Our target is a DUF4166 domain-containing protein from Methylomonas sp. LWB.

Target sequence: MLDSQLLGVKDMIEAVGGFLGKTLGTLVGPIWRYLIATFQRPRIRLTKAPKNLLEHLTPAVSQDRVRELLGPAHQVIDQYWFYRFADALVQLEFRKGGGAKSVALGLVGKRKEHRFPVPNFKKSLGQLSIADVKCEGSMLRYRDSLRHREILVEVRLGPTGAWSYWTYGAMMAFGSQALHESLFEWDTKSNCLITDPSLVLVNWIAISDGGDEVYFDWSMA

Starting minibinder: MRKYKVEVELYEEENEEGEMETVILIQVFNEDGDLKQNPRLPESFSKEQVDVAIQLTKLYLDAQ

The predicted pose of the binder on its target:
């Protein structure tokens, strides 16, 4: 039984150099240094995202349709596509060989423009509050990570047999000035929101046709 | 090495200073048609440099 060797970055450079021969091998180092920066760094565009994206980005959307709307993906990690615009981060999770399982949109920067109306509400992302989206049968969930804290409302919407799963998120970054954030206090002892829910603004949203939890990767912002 | 399909095109997009520039866009797909990586190279890269970049991208993906 043959095992594939795991190649580190240095070993990969040496393997390609040997494969290409000595003449082309001298190009490997310079080109690799260029490529690794591309693979590992977020790219922020100065262009704003298209308006009204939530009208167009829904589960099952095809890769071709997304490229028509947003252009080539700004970054690809496994099944995820990311687009980082001046005012938004877009995350799409694709099924193997298929359309999107989930789509997510989050506000970035400190702009006050309201460019993304939220379906079924007369408010846009950044105007909508936790109070607006919390309904009977929905529960507040709290997530804590190294760089941010979030409050989530997850609801199931749509007709019987064609449900979609909506996540409304309020993300508060720890000390970050680069991300659009929503301010709130959560009491971990009582497991409840202290801040008035009408004052806690929804700054990201996800729509999925799978039942699995959607994790929005704010590190891509 | 796994099999990949590669598409290469000239593509106009915004650079870090907000100016439109033309890049060589490489899109690497797996056998199922899933996009796995799409690096951008300077338009000035020669065919030889592009070929090296493609091979390096494939090896990077195989090491993941």
């Amino acid at each position: 039984m043959l095992d594939s060797q795991l190649l580190g970055v240095k070993d990969m450079i040496e393997a390609v150099g040997g494969f290409l021969g000595k003449t082309l091998g001298t190009l490997v180092g310079p080109i690799w240094r260029y490529l690794i920066a591309t693979f590992q760094r977020p790219r922020i565009r100065l262009t704003k995202a298209p308006k009204n994206l939530l009208e167009h980005l829904t589960p099952a959307v095809s890769q071709d349709r997304v490229r028509e709307l947003l252009g080539p993906a700004h970054q690809v990690i496994d099944q995820y596509w990311f687009y980082r615009f001046a005012d938004a981060l877009v995350q799409l999770e694709f099924r193997k060989g298929g359309g999107a399982k989930s789509v997510a949109l989050g506000l970035v920067g400190k702009r006050k423009e309201h460019r993304f109306p939220v379906p079924n509400f007369k408010k846009s992302l950044g105007q909508l509050s936790i109070a607006d989206v919390k309904c009977e049968g929905s529960m507040l969930r709290y997530r804590d990570s190294l760089r941010h804290r979030e409050i989530l409302v997850e609801v199931r919407l749509g007709p019987t047999g064609a449900w979609s799963y909506w996540t409304y998120g309020a993300m508060m970054a720890f000390g970050s000035q680069a991300l659009h954030e929503s301010l709130f206090e959560w009491d971990t002892k009582s497991n409840c929101l202290i801040t008035d829910p009408s004052l806690v603004l929804v700054n990201w949203i996800a729509i999925s046709d799978g039942g699995d939890e959607v994790y929005f990767d704010w590190s891509m912002a | 090495m796994r099999k990949y399909k590669v598409e290469v095109e000239l593509y106009e997009e915004e650079n870090e200073e907000g100016e439109m520039e033309t890049v060589i866009l490489i899109q690497v797909f797996n056998e199922d048609g899933d996009l796995k990586q799409n690096p951008r190279l300077p338009e000035s890269f020669s065919k030889e440099q592009v070929d090296v970049a493609i091979q390096l991208t494939k090896l990077y993906l195989d090491a993941q």

Every structure and binding effect here is computed, not measured.

## Variant 1

We begin in the binder's helix with Q49M and A63Y. Gln49 rests against target Ile31, while Ala63 has no lasting contact. In this binder, the pair boosts predicted binding. Met49 keeps Ile31, and Tyr63 reaches target Met12. Extra nonpolar contact probably helps, though we cannot divide the credit. This becomes the parent sequence, our best so far.

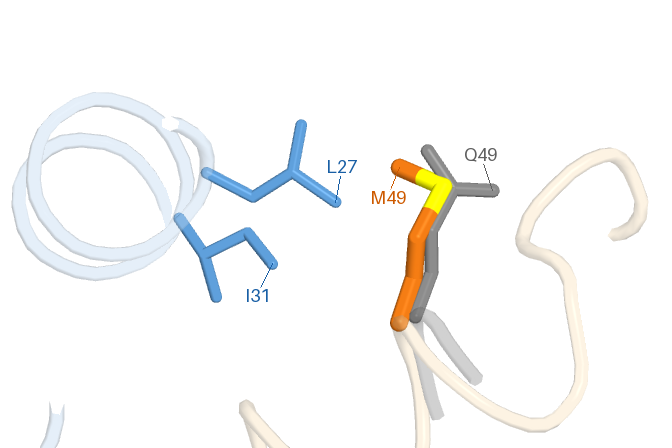
Q49M beside target Leu27 and Ile31, with the old side chain gray, the new one orange and target residues blue. In every panel, a dashed line is a polar contact in that particular model; the description keeps to bonds found in a majority of the models.

## Variant 2

Next come K58I and Y60L, also in the helix. Lys58 has no steady partner, while Tyr60 lies against target Trp32, Ile36 and Phe39. Predicted affinity stands far below the parent's. Ile58 stays unengaged, Leu60 loses Ile36, and binder Pro39 leaves target Phe39. The smaller side chain may fill this patch less well in this setting.

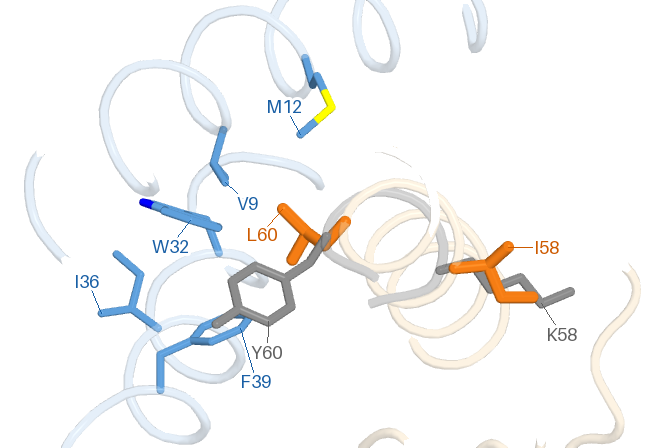
Y60L and K58I, with target Trp32, Ile36 and Phe39.

## Variant 3

Now Y60L joins the loop swaps K3T and D34L. Lys3 is unengaged; Asp34 touches target Lys96 and hydrogen-bonds to the Gly97 backbone. This binder is predicted to bind far more weakly than the parent. No reliable bound arrangement emerges, so we cannot trace the cause.

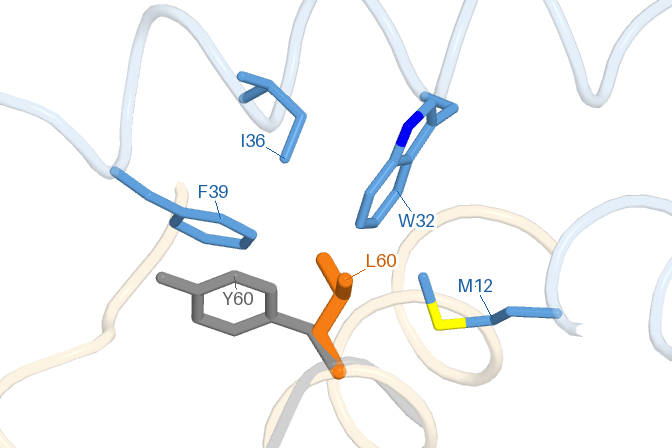
Y60L overlaid on the parent's pose, with target Trp32, Ile36 and Phe39.

## Variant 4

Take just D34L and Y60L, replacing the aspartate beside target Lys96 and the tyrosine against Trp32, Ile36 and Phe39. The computed effect is strongly unfavorable. Leu34 only grazes target His74, and Leu60 meets Val9, Met12, Trp32 and Phe39. Here, leucine seems to give up the loop's polar contact for little return.

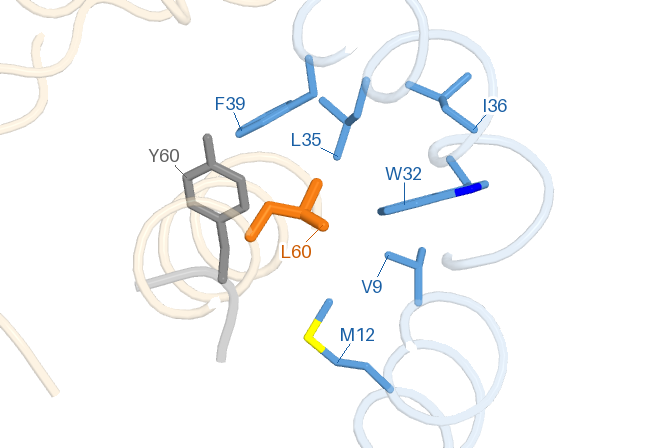
Y60L among target Val9, Met12, Trp32 and Phe39.

## Variant 5

To D34L and Y60L we add Q55E, at a helix glutamine with no regular partner. Together, they sharply reduce predicted binding. The complex is too uncertain to read, and the pair already fares poorly without the added charge.

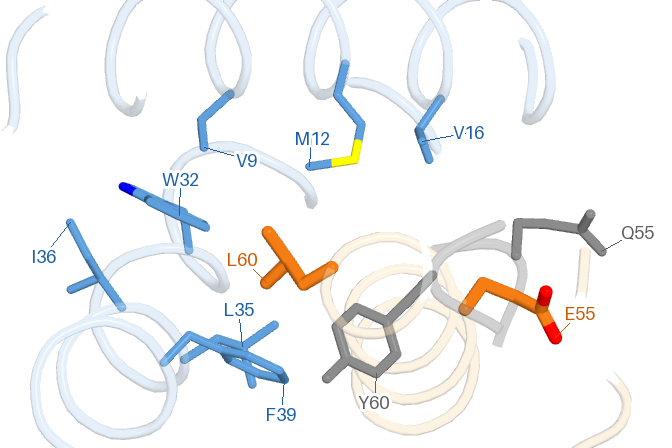
Y60L and Q55E, with target Met12, Val16, Trp32 and Phe39.

## Variant 6

K3T and K58I replace two lysines that make no steady contact with the target. Modelled affinity falls below the parent's. Neither new residue engages, though binder Glu14 loses a backbone hydrogen bond to target Arg45. Both swaps remove positive charge, but local contacts do not explain the result.

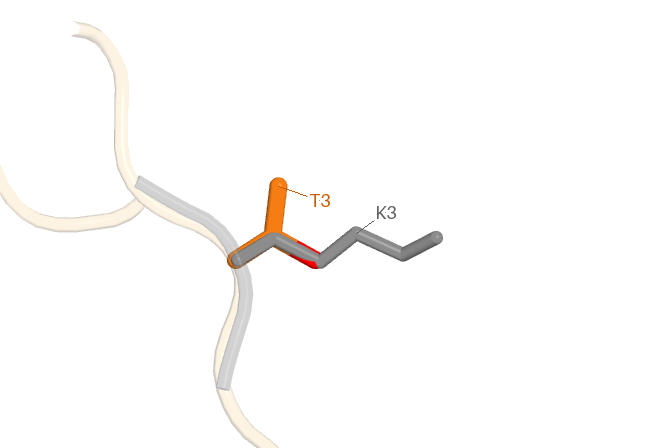
K3T, with no target residue close enough to draw.

## Variant 7

Here D34L, at the contact with target Lys96 and Gly97, accompanies Q55E at the unengaged glutamine. We predict much weaker binding than the parent's, and the binder's placement is unresolved. Tyr60 is intact, so its replacement cannot explain every loss.

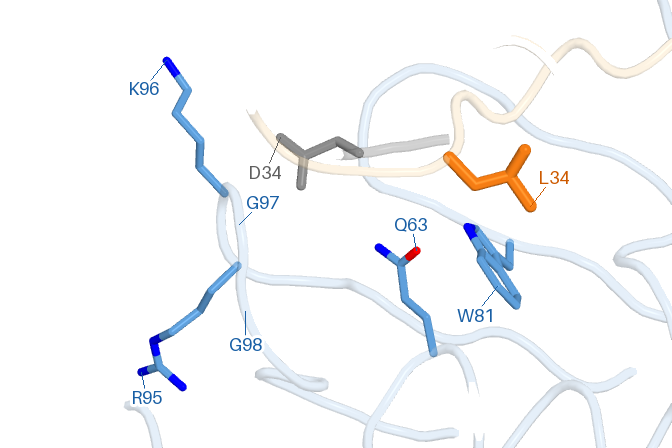
D34L overlaid on the parent's pose, near target Arg95, Lys96 and Gly97.

## Variant 8

We combine D34L and Y60L with E12P. Glu12, in the binder's first strand, has no stable target contact. The predicted effect is favorable, and this becomes the parent sequence.

Leu34 now lies against target Phe94, while Leu60 keeps Trp32 and Phe39. Binder Gln27 gains a hydrogen bond to target Arg67, and the backbones of binder Gly33 and Leu35 bond to target Gln63. Only E12P separates this from variant 4, so proline makes the difference without a steady contact of its own. Perhaps its restricted backbone alters how the strands and loop sit.

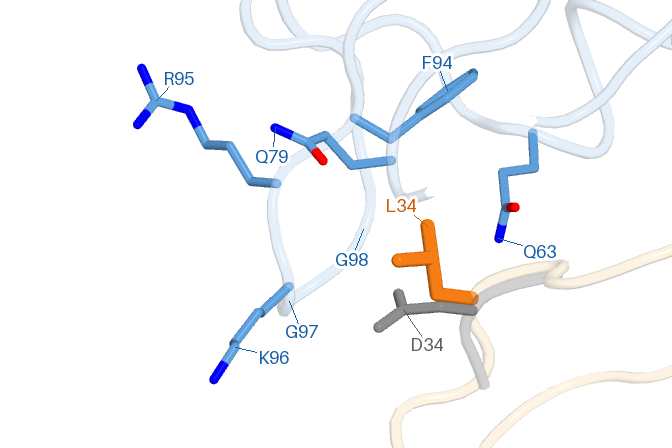
D34L near target Gln63, Phe94 and Lys96.

## Variant 9

Consider L35Q and Y63L. Binder Leu35 nestles against target Val76 and Trp81, its backbone bonded to Gln63; Tyr63 touches target Met12. These swaps greatly reduce predicted binding, leaving no dependable pose. A polar amide may suit the greasy patch poorly, or leucine may lack tyrosine's reach.

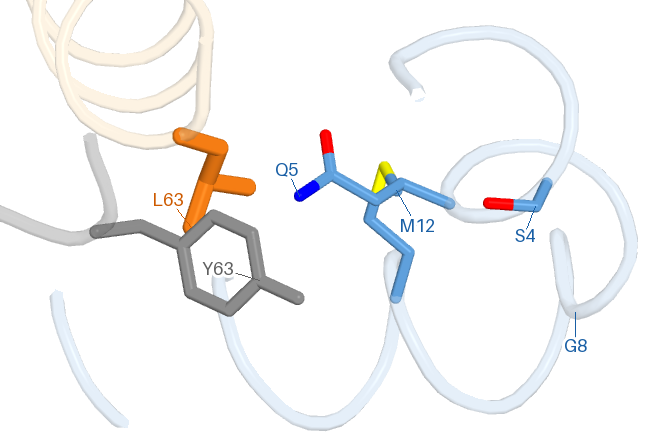
Y63L near target Gly8 and Met12.

## Variant 10

Back in the helix, we try E48Q and K58I. Glu48 touches target Leu24, and Lys58 remains unengaged. Predicted affinity rises above the parent's. Gln48 contacts both Leu24 and Leu27, while Ile58 finds no partner. A neutral amide plausibly suits these leucines better than a charge, although neither swap is tested alone. We carry both forward in the new parent sequence.

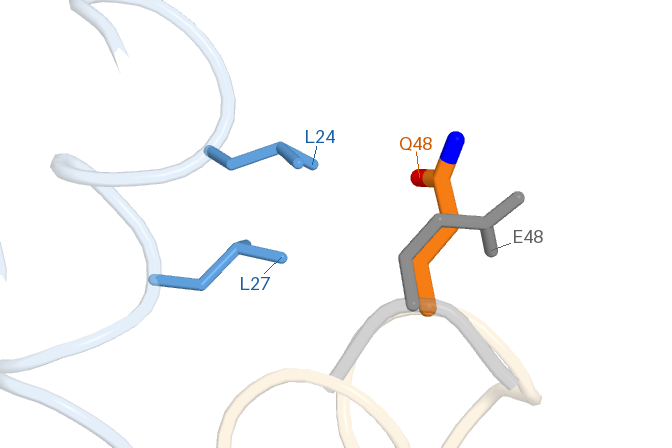
E48Q beside target Leu24 and Leu27.

## Variant 11

D32N and R40E change charges in the binder's loop. Asp32 touches target Lys96. Arg40 hydrogen-bonds to the target's Ala73 backbone, close to the like-charged Arg45. This variant is expected to bind far more weakly than the parent. There is no trustworthy pose, but losing the hydrogen bond or the acid near Lys96 might outweigh any relief of repulsion.

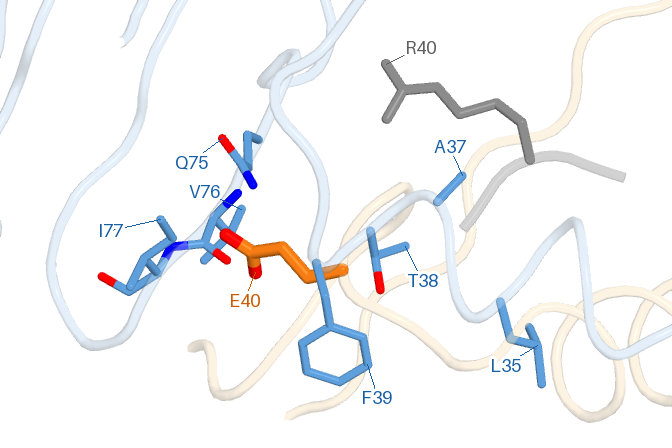
R40E overlaid on the parent's pose, near target Thr38, Phe39 and Val76.

## Variant 12

In the first strand, we make E9G and E14V. Glu9 forms a salt bridge with target Arg67. Glu14 hydrogen-bonds along the target loop, at Arg43, Leu46 and Thr47. The modelled effect is highly unfavorable, with no settled placement. Neither replacement has a polar side chain to maintain those pairings, and glycine may also loosen the strand.

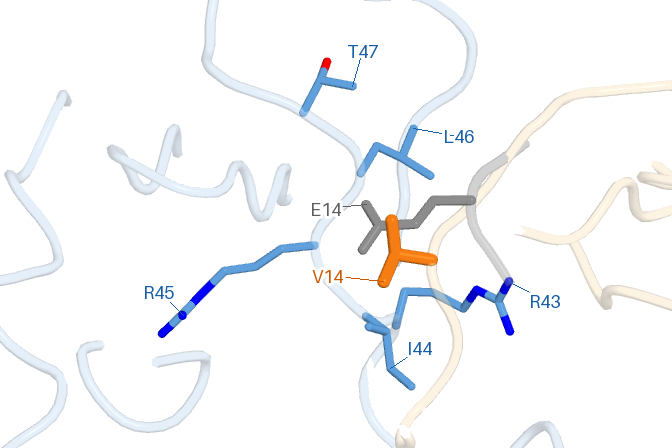
E14V beside the target loop from Arg43 to Thr47.

## Variant 13

Now A53L and L60I, in the helix. Ala53 just brushes target Ile31 and Leu35; Leu60 contacts Met12, Trp32 and Phe39. The pair markedly weakens predicted binding. Leu53 meets Ile31 and Tyr34, but Ile60 keeps only Met12, and hydrogen bonds from binder Glu14 and Gly33 disappear. Added bulk at 53 or isoleucine's early branching may shift the fit.

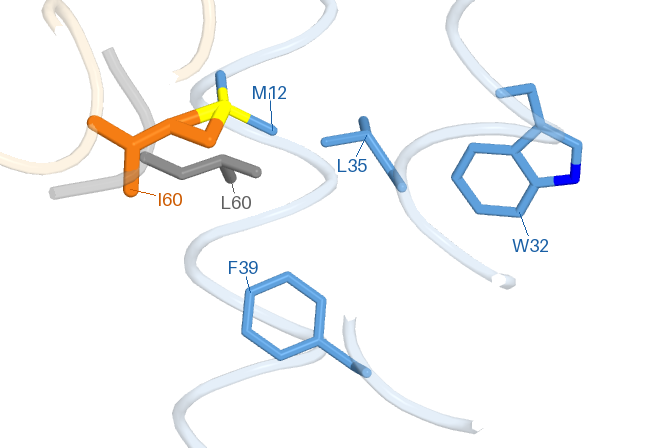
L60I with target Met12, Trp32 and Phe39.

## Variant 14

This variant carries E13K, L41F and Q55E. Strand residue Glu13 skims target Arg45, loop residue Leu41 leans on Tyr34, and Gln55 now lightly touches Phe19 and Leu20. Computed affinity ends far below the parent's. Without a credible pose, we can only suspect repulsion from Arg45, crowding at Tyr34, or charge beside nonpolar residues.

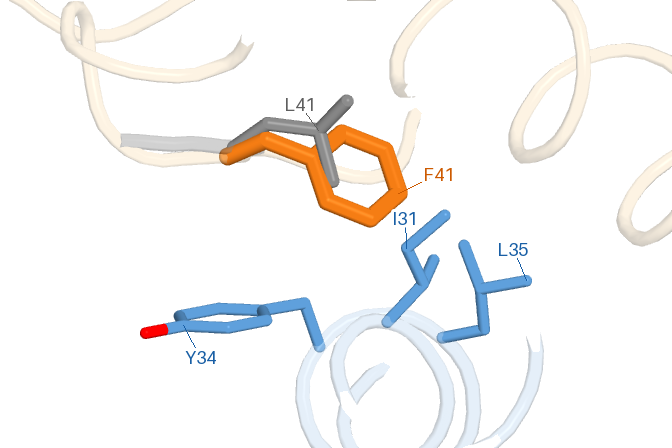
L41F overlaid on the parent's pose, with target Ile31, Tyr34 and Leu35.

## Variant 15

E9Q and Y11A alter the first strand, where Glu9 pairs with target Arg67 and Tyr11 rests on Pro72. We predict far weaker binding than the parent's. The bound arrangement is uncertain, but glutamine lacks the charge for a salt bridge and alanine has no ring to cover proline. Either could matter.

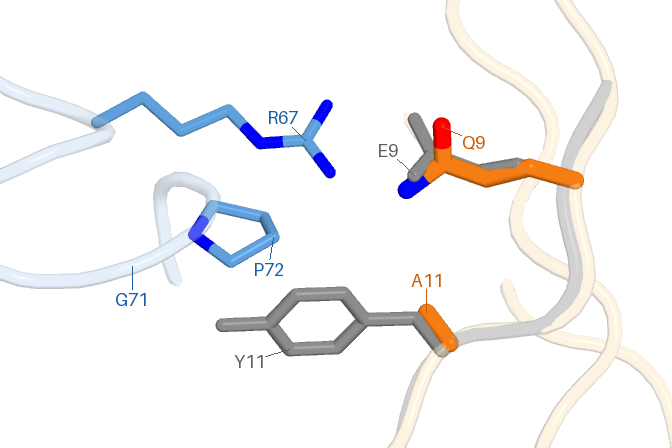
E9Q and Y11A overlaid on the parent's pose, with target Arg67, Gly71 and Pro72.

## Variant 16

Here we have Q27N, L35M and V52R. Gln27, in the second strand, hydrogen-bonds to target Arg67. Binder Leu35 sits on Val76 and Trp81, and helix residue Val52 among target Leu20, Leu27 and Ile31. The predicted effect is strongly unfavorable, and no convincing pose emerges. Arginine in that oily patch is a suspect, as are the shorter amide and the more flexible methionine.

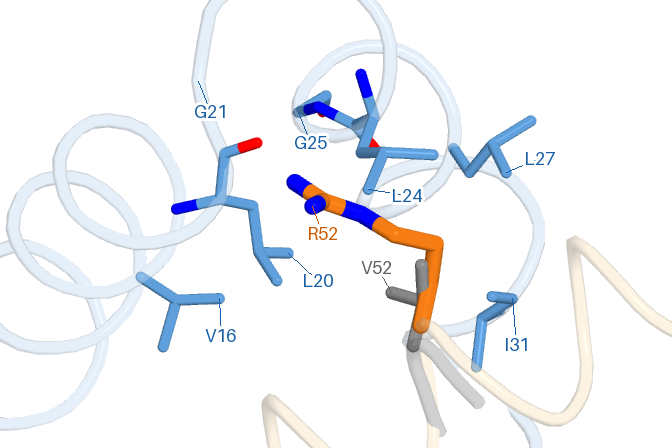
V52R overlaid on the parent's pose, among target Leu20, Leu24, Leu27 and Ile31.

## The resulting design

Variant 10 is best overall, with predicted binding far better than the start's and a confidently modelled interface. It carries E12P, D34L, E48Q, Q49M, K58I, Y60L and A63Y.

Final sequence: MRKYKVEVELYPEENEEGEMETVILIQVFNEDGLLKQNPRLPESFSKQMVDVAIQLTILLLDYQ

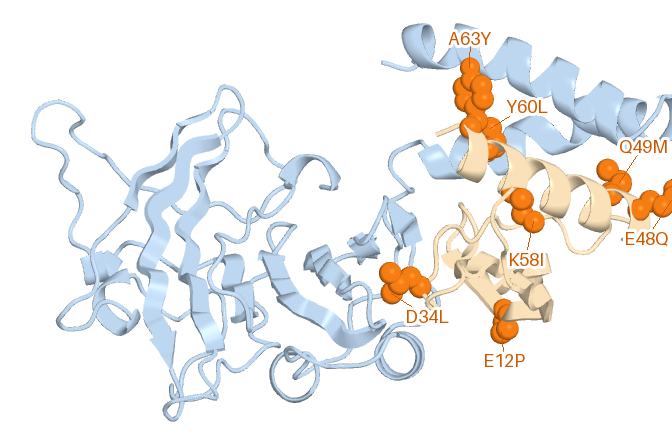
The final complex, with the target pale blue, the binder pale orange and changed side chains as orange spheres.

So what does this target want? The predictions favor a largely nonpolar binder helix against its helical surface: Met49 and Val52 at target Leu27 and Ile31, Leu56 and Leu59 at Val16, Leu60 at Trp32 and Phe39, and Tyr63 at Met12, with neutral Gln48 beside Leu24. In the binder's loop, they favor leucine at 35 for target Val76 and Trp81, and at 41 for Tyr34.

They also favor keeping the polar partners: Glu9 and Gln27 for target Arg67, Glu14 for the loop around Thr47, Asp32 near Lys96 and Arg40 for the Ala73 backbone. Binder Tyr11 covers target Pro72.

They argue against stripping those partners, adding charge to the nonpolar face, or combining bulk at 53 with isoleucine at 60, though grouped swaps leave individual blame uncertain. And context matters: the leucines at 34 and 60 improve predicted binding only when Pro12 comes with them.